Engineer: The target is the bacterial UPF0301 protein CL436_04265, and the binder is a nanobody.

Target sequence: MKYSIKSLLLVAAPELADPNFFRAVLLMVEHNDDGALGLVLNRPMDISAADAVPEWADLLEPPGLVHSGGPVSEGTIVGLGSAPEGGHPCVTPLLGLLGLLDLHSDPGDAPGVTAVRLFAGYSGWSAGQLEVELAVGSWFVLEAQTSDVTTADPEGLWSTVLARQGGLLGQMATYPDDPSLN

Starting nanobody: QVQLQESGGGLVQAGGSLRLSCAASGQTSNIYAIGWFRQAPGKEREFVALILWDNGRTYYADSVQGRFTISRDNAETTVYLQMNSLKPEDTAVYYCAALAPSSDNPYILFNYWGQGTQVTVSS

In silico complex, binder last:
């Protein structure tokens, strides 16, 4: 059985100090034998998404900021959006009705698409790299909720997703400084 | 919960070989991966080798590629690291690590560590 974390959260362990991923929460878009791709959910930028893709402005999830999706190809914009019931060709499903939005589509041809959020760049792992990072303990894998992607509180998201797990993971949300105390 | 026990460390001359073993016990039916890491004095712990349980794919650090081989024994839930052409810079404490589900949810993974085994390569 092939194990994949596609459509799950990848959540930085408290000791992960890489500035690109400190306290990051990612939605995993792809995970296969060739590698993995994810979008950081909790790093809004001071950049208006309406200015970046004016044609999608009316469908943006508030407050309408571009998020940094990760350090790879930072000039590339990736869109997520929720399809209407039954789906729509411009949304490739990822988590329920939420999925990858084809930003080259005409928004007028996509009635019922909502909750659009834009990401500058993405996070990428080469073959085996994510599995090594998981094995060393750099990341936790958690179930995703649509509300994580559309979060109104990006600064609190990391603590929120850990706390809702309870147990040892919930305790980590409150004790970030010294792993030797565990 | 998974428990890991390493064995097979020791003193060896440069150019020699050692075989490390990692025996897993406890809740081992859903192990996703087992691997080896090492830590030399004054350095950070570094990746050595990893084997995925489902499909048997293996990954190696560049520094050991071609010299070390990770393998498994499905019947005993045991993983081996065959270390050939050993160099003094391979001297370290070698740790076994496992990725496995923390509960009945197959998507929530935790890492588990052994206590380590010393490998010393003399010049």

Where does it sit?

Analyst: On the target's helical stretch from Glu131 to Val136, beside Lys2, Tyr3, Asp33 and a strand carrying Leu142. Numbering runs sequentially along each chain, without an antibody scheme. Every structure and binding outcome here is computed rather than measured.

Engineer: Take the binder's tyrosine 32 to histidine, leucine 99 to isoleucine and leucine 109 to alanine. Is that a better binder?

Analyst: No, it is predicted to be far poorer. In the starting design, CDR1's Tyr32 rests against the target's Tyr3 and Glu131. In CDR3, Leu99 meets Leu134 and Ala135, and Leu109 meets Tyr3. The mutant has no reliable placement. Shrinking or reshaping these side chains plausibly spoils the fit, but their effects cannot be separated.

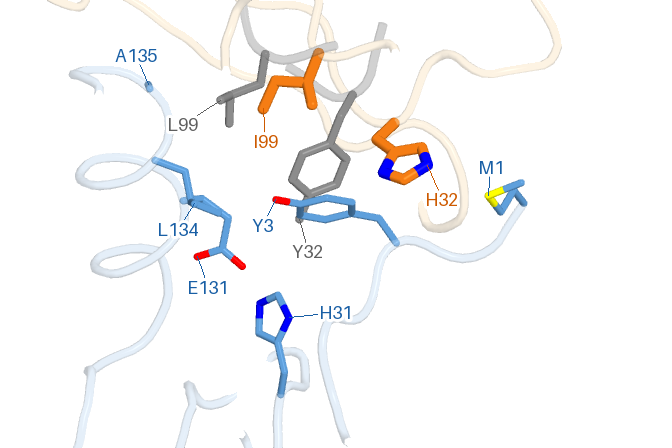
Tyrosine 32 to histidine and leucine 99 to isoleucine, with old side chains gray, new ones orange, and target residues including Tyr3, Glu131 and Leu134 blue. Each close-up shows one of several predicted models, with close polar atoms joined by dashes; the text counts only contacts that most of the models share.

Engineer: Would tyrosine 32 to phenylalanine alone tighten or loosen the grip?

Analyst: Loosen it greatly, by prediction. The ring beside the target's Tyr3 and Glu131 loses only its hydroxyl, yet no dependable complex emerges. That suggests the polar tip matters, although the starting contacts show no hydrogen bond to explain why.

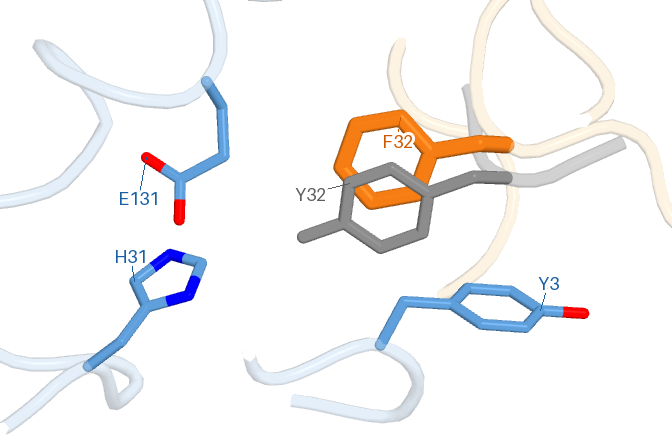
Tyrosine 32 to phenylalanine, near the target's Tyr3, His31 and Glu131.

Engineer: Summarise the consequence of leucine 50 to phenylalanine, leucine 52 to isoleucine and tyrosine 59 to glutamine.

Analyst: Sharply reduced predicted binding. These CDR2 leucines lie against the target's Glu131, with Leu50 also reaching Val132, while Tyr59 covers Ala127 and Gly128. The mutant's position is uncertain. Aromatic bulk at 50, altered branching at 52 or the missing ring at 59 could each be responsible.

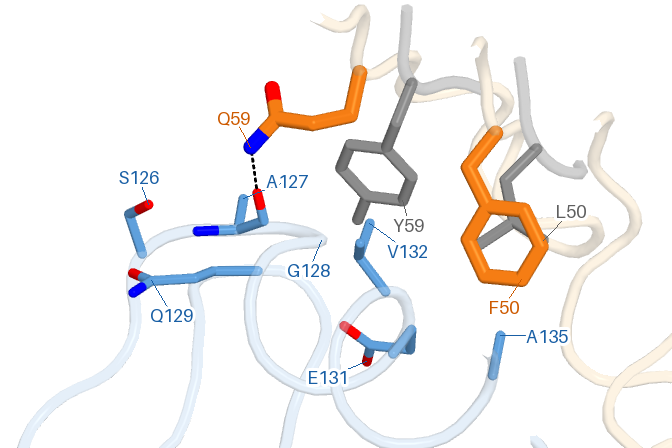
Leucine 50 to phenylalanine and tyrosine 59 to glutamine, near the target's Ala127, Gly128, Glu131 and Val132.

Engineer: Does proline 106 to glycine bind more tightly or more loosely?

Analyst: More tightly, in the model, so it becomes the working design. The CDR3 proline only grazes the target's Tyr3, and glycine makes no lasting contact, so contacts at this position don't explain the gain. Removing the rigid ring may let the loop settle more favorably.

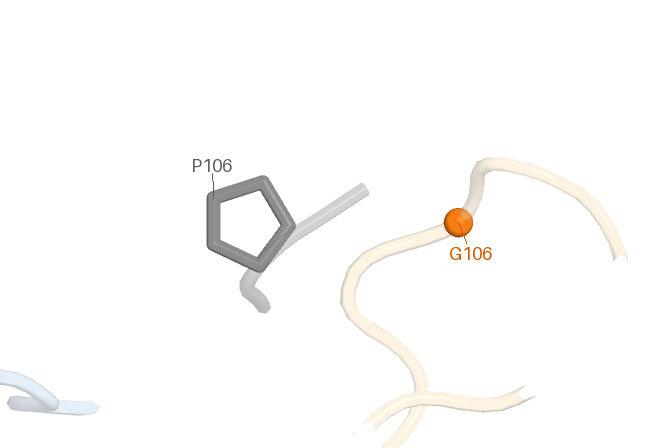
Proline 106 to glycine, with the old binder laid onto the new pose and no target residue close enough to draw.

Engineer: Suppose we add alanine 33 to leucine, serine 103 to proline and asparagine 111 to tyrosine. An upgrade?

Analyst: No, a large predicted downgrade. The binder's Ala33 and Ser103 have no regular contact with the target, while Asn111 in CDR3 leans on the target's Ala135. The mutant cannot be placed with confidence. A tyrosine ring might crowd that helix, but nothing isolates it.

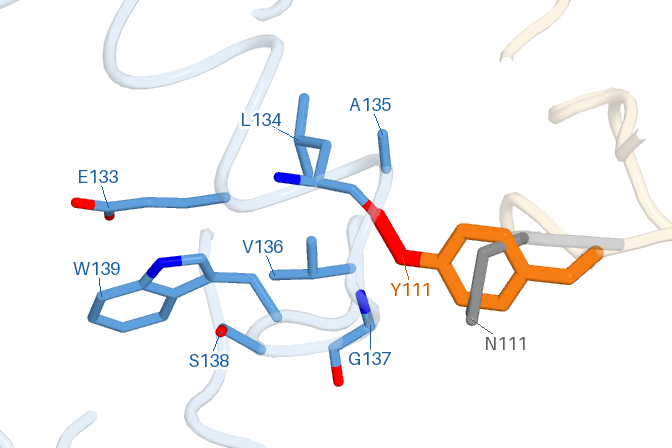
Asparagine 111 to tyrosine, near the target's Leu134, Ala135, Val136 and Gly137.

Engineer: Does glycine 56 to aspartate enhance binding?

Analyst: No, predicted binding is about unaltered. Neither residue at this CDR2 position engages the target, which probably explains why the charge is tolerated. The binder's Tyr32 gains a hydrogen bond to the target's His31 without evident benefit. The working design keeps Gly56.

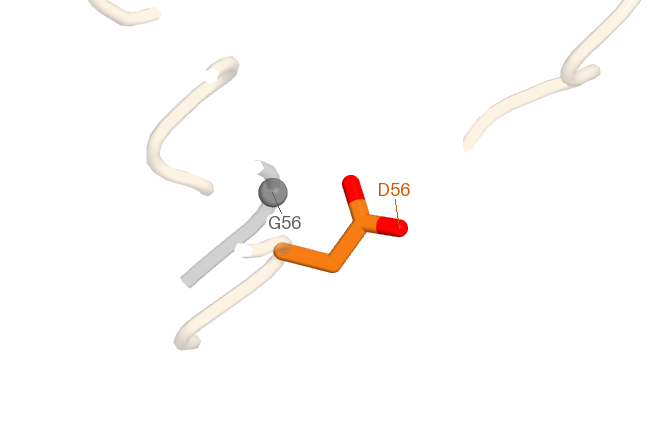
Glycine 56 to aspartate, with no target residue close enough to draw.

Engineer: Do asparagine 30 to lysine, isoleucine 31 to proline, leucine 52 to methionine and asparagine 111 to leucine make a better binder?

Analyst: No, a much poorer one is expected. In CDR1, Asn30 hydrogen-bonds to the target's Tyr3 and Ile31 brushes it, while Leu52 meets Glu131 and Asn111 meets Ala135. No trustworthy arrangement results. Proline could distort CDR1 and lysine could forfeit the hydrogen bond, but the cause is unresolved.

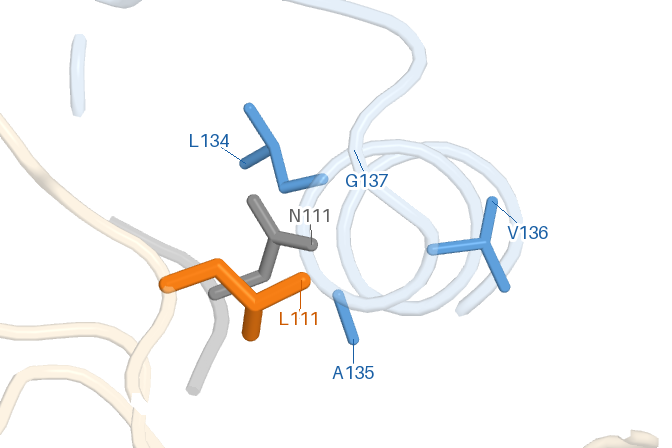
Asparagine 111 to leucine, near the target's Leu134, Ala135 and Val136.

Engineer: Would alanine 33 to leucine, glycine 56 to aspartate and asparagine 105 to arginine tighten or loosen the grip?

Analyst: Tighten it, the prediction says, and all three enter the working design. None of the old residues holds the target at this stage. Now CDR1's Leu33 reaches the target's Glu131, CDR3's Arg105 skims Gln165, and Asp56 stays clear. The binder's Asn55 loses a hydrogen bond to the target's Asp33, and Leu99 and Asn111 ease off Ala135. Leucine may fill space that alanine leaves empty, though it also appears in an earlier, much weaker mutant, and the credit belongs to the set.

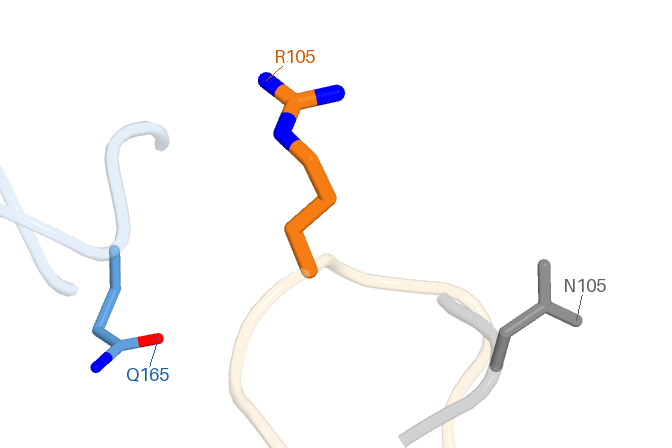
Asparagine 105 to arginine near the target's Gln165, with the old binder laid onto the new pose.

Engineer: What follows from leucine 52 to phenylalanine, aspartate 54 to asparagine, tyrosine 59 to leucine and glycine 106 to tyrosine?

Analyst: Greatly reduced computed binding. CDR2's Asp54 hydrogen-bonds to the backbone of the target's Lys2, Leu52 meets Glu131, and Tyr59 covers Ala127 and Gly128. Gly106 now lies lightly along Val141 to Glu143 and Gln165. The mutant finds no convincing seat. Losing the negative charge beside Lys2, or adding rings where space is limited, may contribute.

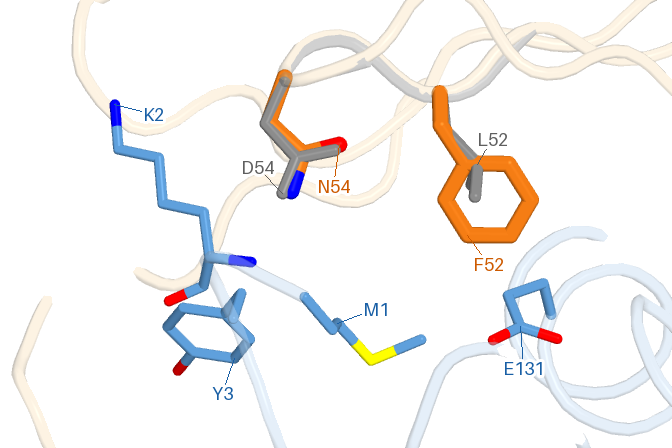
Aspartate 54 to asparagine and leucine 52 to phenylalanine near the target's Lys2, Tyr3 and Glu131, with the mutant laid onto the earlier design's pose.

Engineer: With serine 103 to proline, phenylalanine 110 to leucine and asparagine 111 to arginine, is binding tighter or looser?

Analyst: Neither; it is modelled to bind about as well, and the working design stands. CDR3 positions 103 and 110 stay off the target. Where Asn111 only skims the helix end, arginine hydrogen-bonds to the backbone of the target's Ala135 and Val136 and lies against Gly137. However, the binder's framework Trp113 loses contact with Val136, which may cancel the gain.

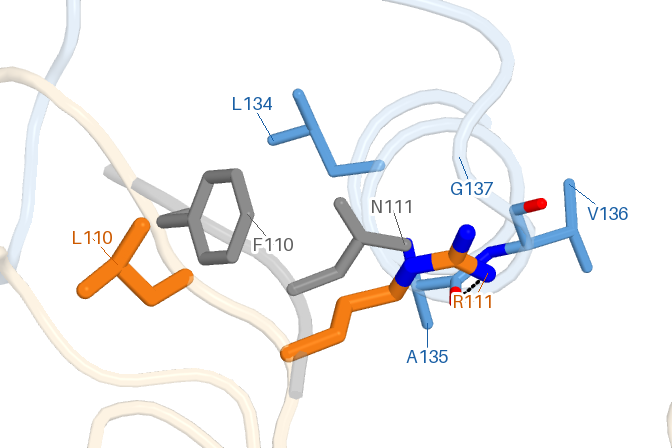
Asparagine 111 to arginine and phenylalanine 110 to leucine, with the target's Leu134 to Gly137.

Engineer: Would leucine 50 to methionine, aspartate 54 to threonine and tyrosine 107 to lysine be an upgrade?

Analyst: No, a steep downgrade in predicted binding. Met50 retains leucine's contacts with the target's Glu131 and Val132 and adds Gly128. Thr54 gives up aspartate's hydrogen bond to Lys2 and merely brushes Tyr3. In CDR3, Tyr107 rests on the target's Leu169, whereas lysine lies against Leu8, and Trp113 again leaves Val136. The lost bond and a charge beside a hydrophobic residue are both plausible costs.

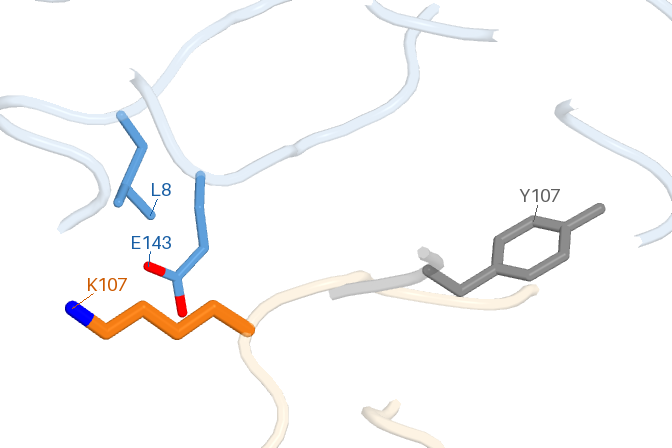
Tyrosine 107 to lysine near the target's Leu8 and Glu143, with the old binder laid onto the new pose.

Engineer: Does leucine 109 to valine enhance binding?

Analyst: No, it reduces predicted binding. Leu109 now sits against the target's Val141, and valine keeps that contact. Elsewhere, the binder's Pro101 gains contact with Tyr3 while Leu52 loses Glu131. The shorter side chain may shift how the nanobody sits, so leucine stays.

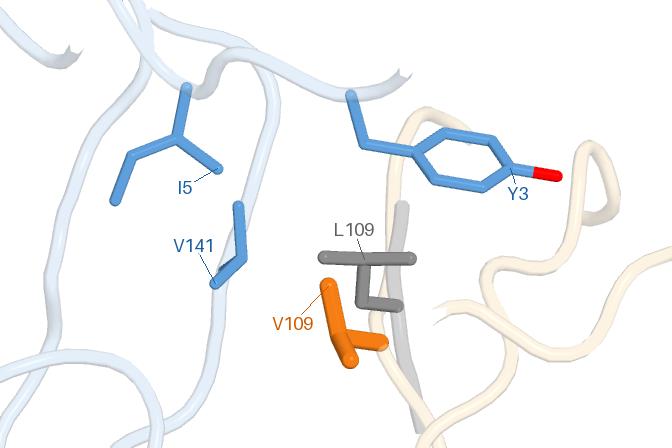
Leucine 109 to valine, near the target's Tyr3, Ile5 and Val141.

Engineer: Is it a better binder with leucine 33 to isoleucine, arginine 57 to tyrosine, glycine 106 to serine and isoleucine 108 to leucine?

Analyst: No, it is predicted to be much poorer. Ile33 still meets the target's Glu131. Tyr57 in CDR2 touches the target's Asp33 but lacks arginine's salt bridge and hydrogen bond to its backbone. In CDR3, Ile108 nestles among Leu8, Val141, Leu142 and Glu143, bonding backbone to backbone with Val141. Leucine only grazes Leu169, and Ser106 loses glycine's light contacts. CDR3 appears to leave the strand, perhaps because isoleucine's branching better suits an extended backbone, but no edit is isolated.

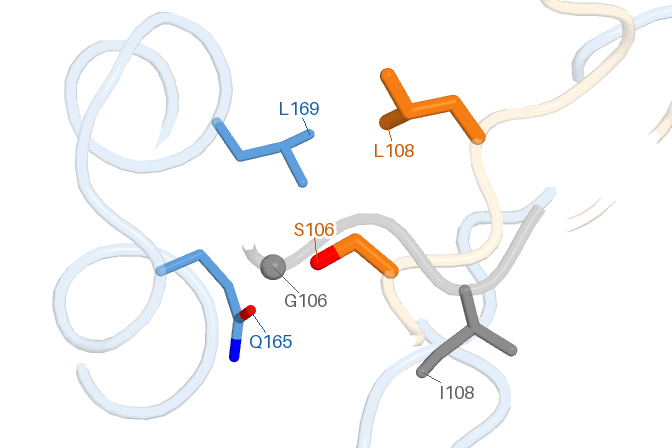
Isoleucine 108 to leucine and glycine 106 to serine near the target's Gln165 and Leu169, with the old binder laid onto the new pose.

Engineer: Would leucine 50 to tyrosine, asparagine 55 to aspartate, glycine 106 to serine and asparagine 111 to arginine tighten or loosen the grip?

Analyst: Loosen it severely, in the model. Leu50 fits against the target's Glu131 and Val132, CDR2's Asn55 lies near Asp33, and Gly106 and Asn111 skim the strand and helix end respectively. The mutant has no reliable placement. Arg111 is tolerated in an earlier mutant, so suspicion falls on bulk at 50, repulsion between aspartates, or a side chain at 106.

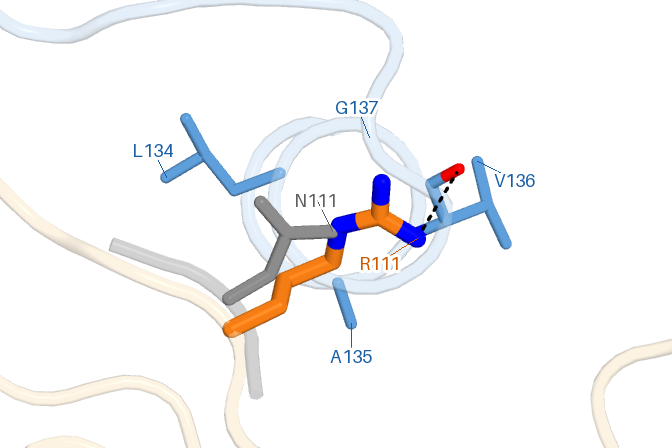
Asparagine 111 to arginine, near the target's Ala135, Val136 and Gly137.

Engineer: What is the consequence of isoleucine 34 to valine, proline 101 to arginine, phenylalanine 110 to proline and asparagine 111 to arginine?

Analyst: Enhanced predicted binding, and all four are kept. Unlike proline, CDR3's Arg101 lies against the target's Tyr3 and hydrogen-bonds to it. Arg111 replaces asparagine's light touch with bonds to the backbone of Ala135 and Val136. Positions 34 and 110 remain off the target, though Pro110 might stiffen CDR3.

Elsewhere, the binder's Gly106 bonds backbone to backbone with Glu143, Asn55 regains its bond to Asp33, and framework Phe47 reaches Val136. Tyr32 loses a hydrogen bond to Glu131, and Trp113 leaves Val136. Since Arg111 brings no net gain in earlier combinations, its companions probably matter.

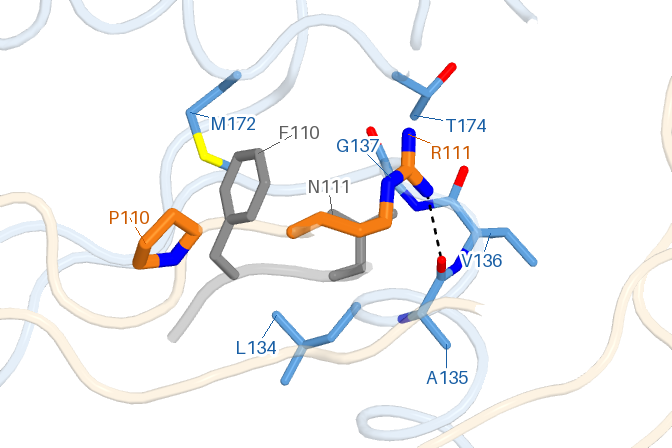
Asparagine 111 to arginine and phenylalanine 110 to proline, with the target's Leu134 to Gly137, Met172 and Thr174.

Engineer: Which design is best overall?

Analyst: That last mutant, with a confidently modelled interface and far better predicted binding than the start. It carries Leu33, Val34, Asp56, Arg101, Arg105, Gly106, Pro110 and Arg111.

Final sequence: QVQLQESGGGLVQAGGSLRLSCAASGQTSNIYLVGWFRQAPGKEREFVALILWDNDRTYYADSVQGRFTISRDNAETTVYLQMNSLKPEDTAVYYCAALARSSDRGYILPRYWGQGTQVTVSS

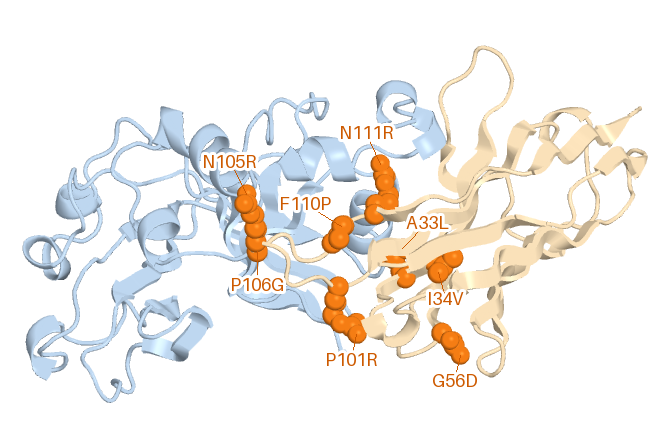
The final complex, with the target pale blue, the binder pale orange and side chains that differ from the start as orange spheres.

Engineer: So what does this target want from a binder?

Analyst: The predictions favor hydrophobic cover for its helix, from the binder's Leu33, Phe37, Phe47, Leu50, Leu52 and Leu99, with Tyr59 over the adjoining loop. They favor CDR3 running along the Val141 to Glu143 strand, with flexible Gly106 and Ile108 making backbone bonds, and aromatic Tyr107 and Leu109 adding hydrophobic contact.

Around that, they favor polar partners: Tyr32 and Arg101 at the target's Tyr3, Asp54 at Lys2, Asn55 and Arg57 at Asp33, and Arg111 at the helix end.

The clearest things to avoid are removing Tyr32's hydroxyl, shortening Leu109 and keeping proline at 106. Aromatic rings at 50 or 52, and replacing Asp54, Arg57, Tyr59 or Ile108, also look unfavorable, though that evidence comes only from combined edits.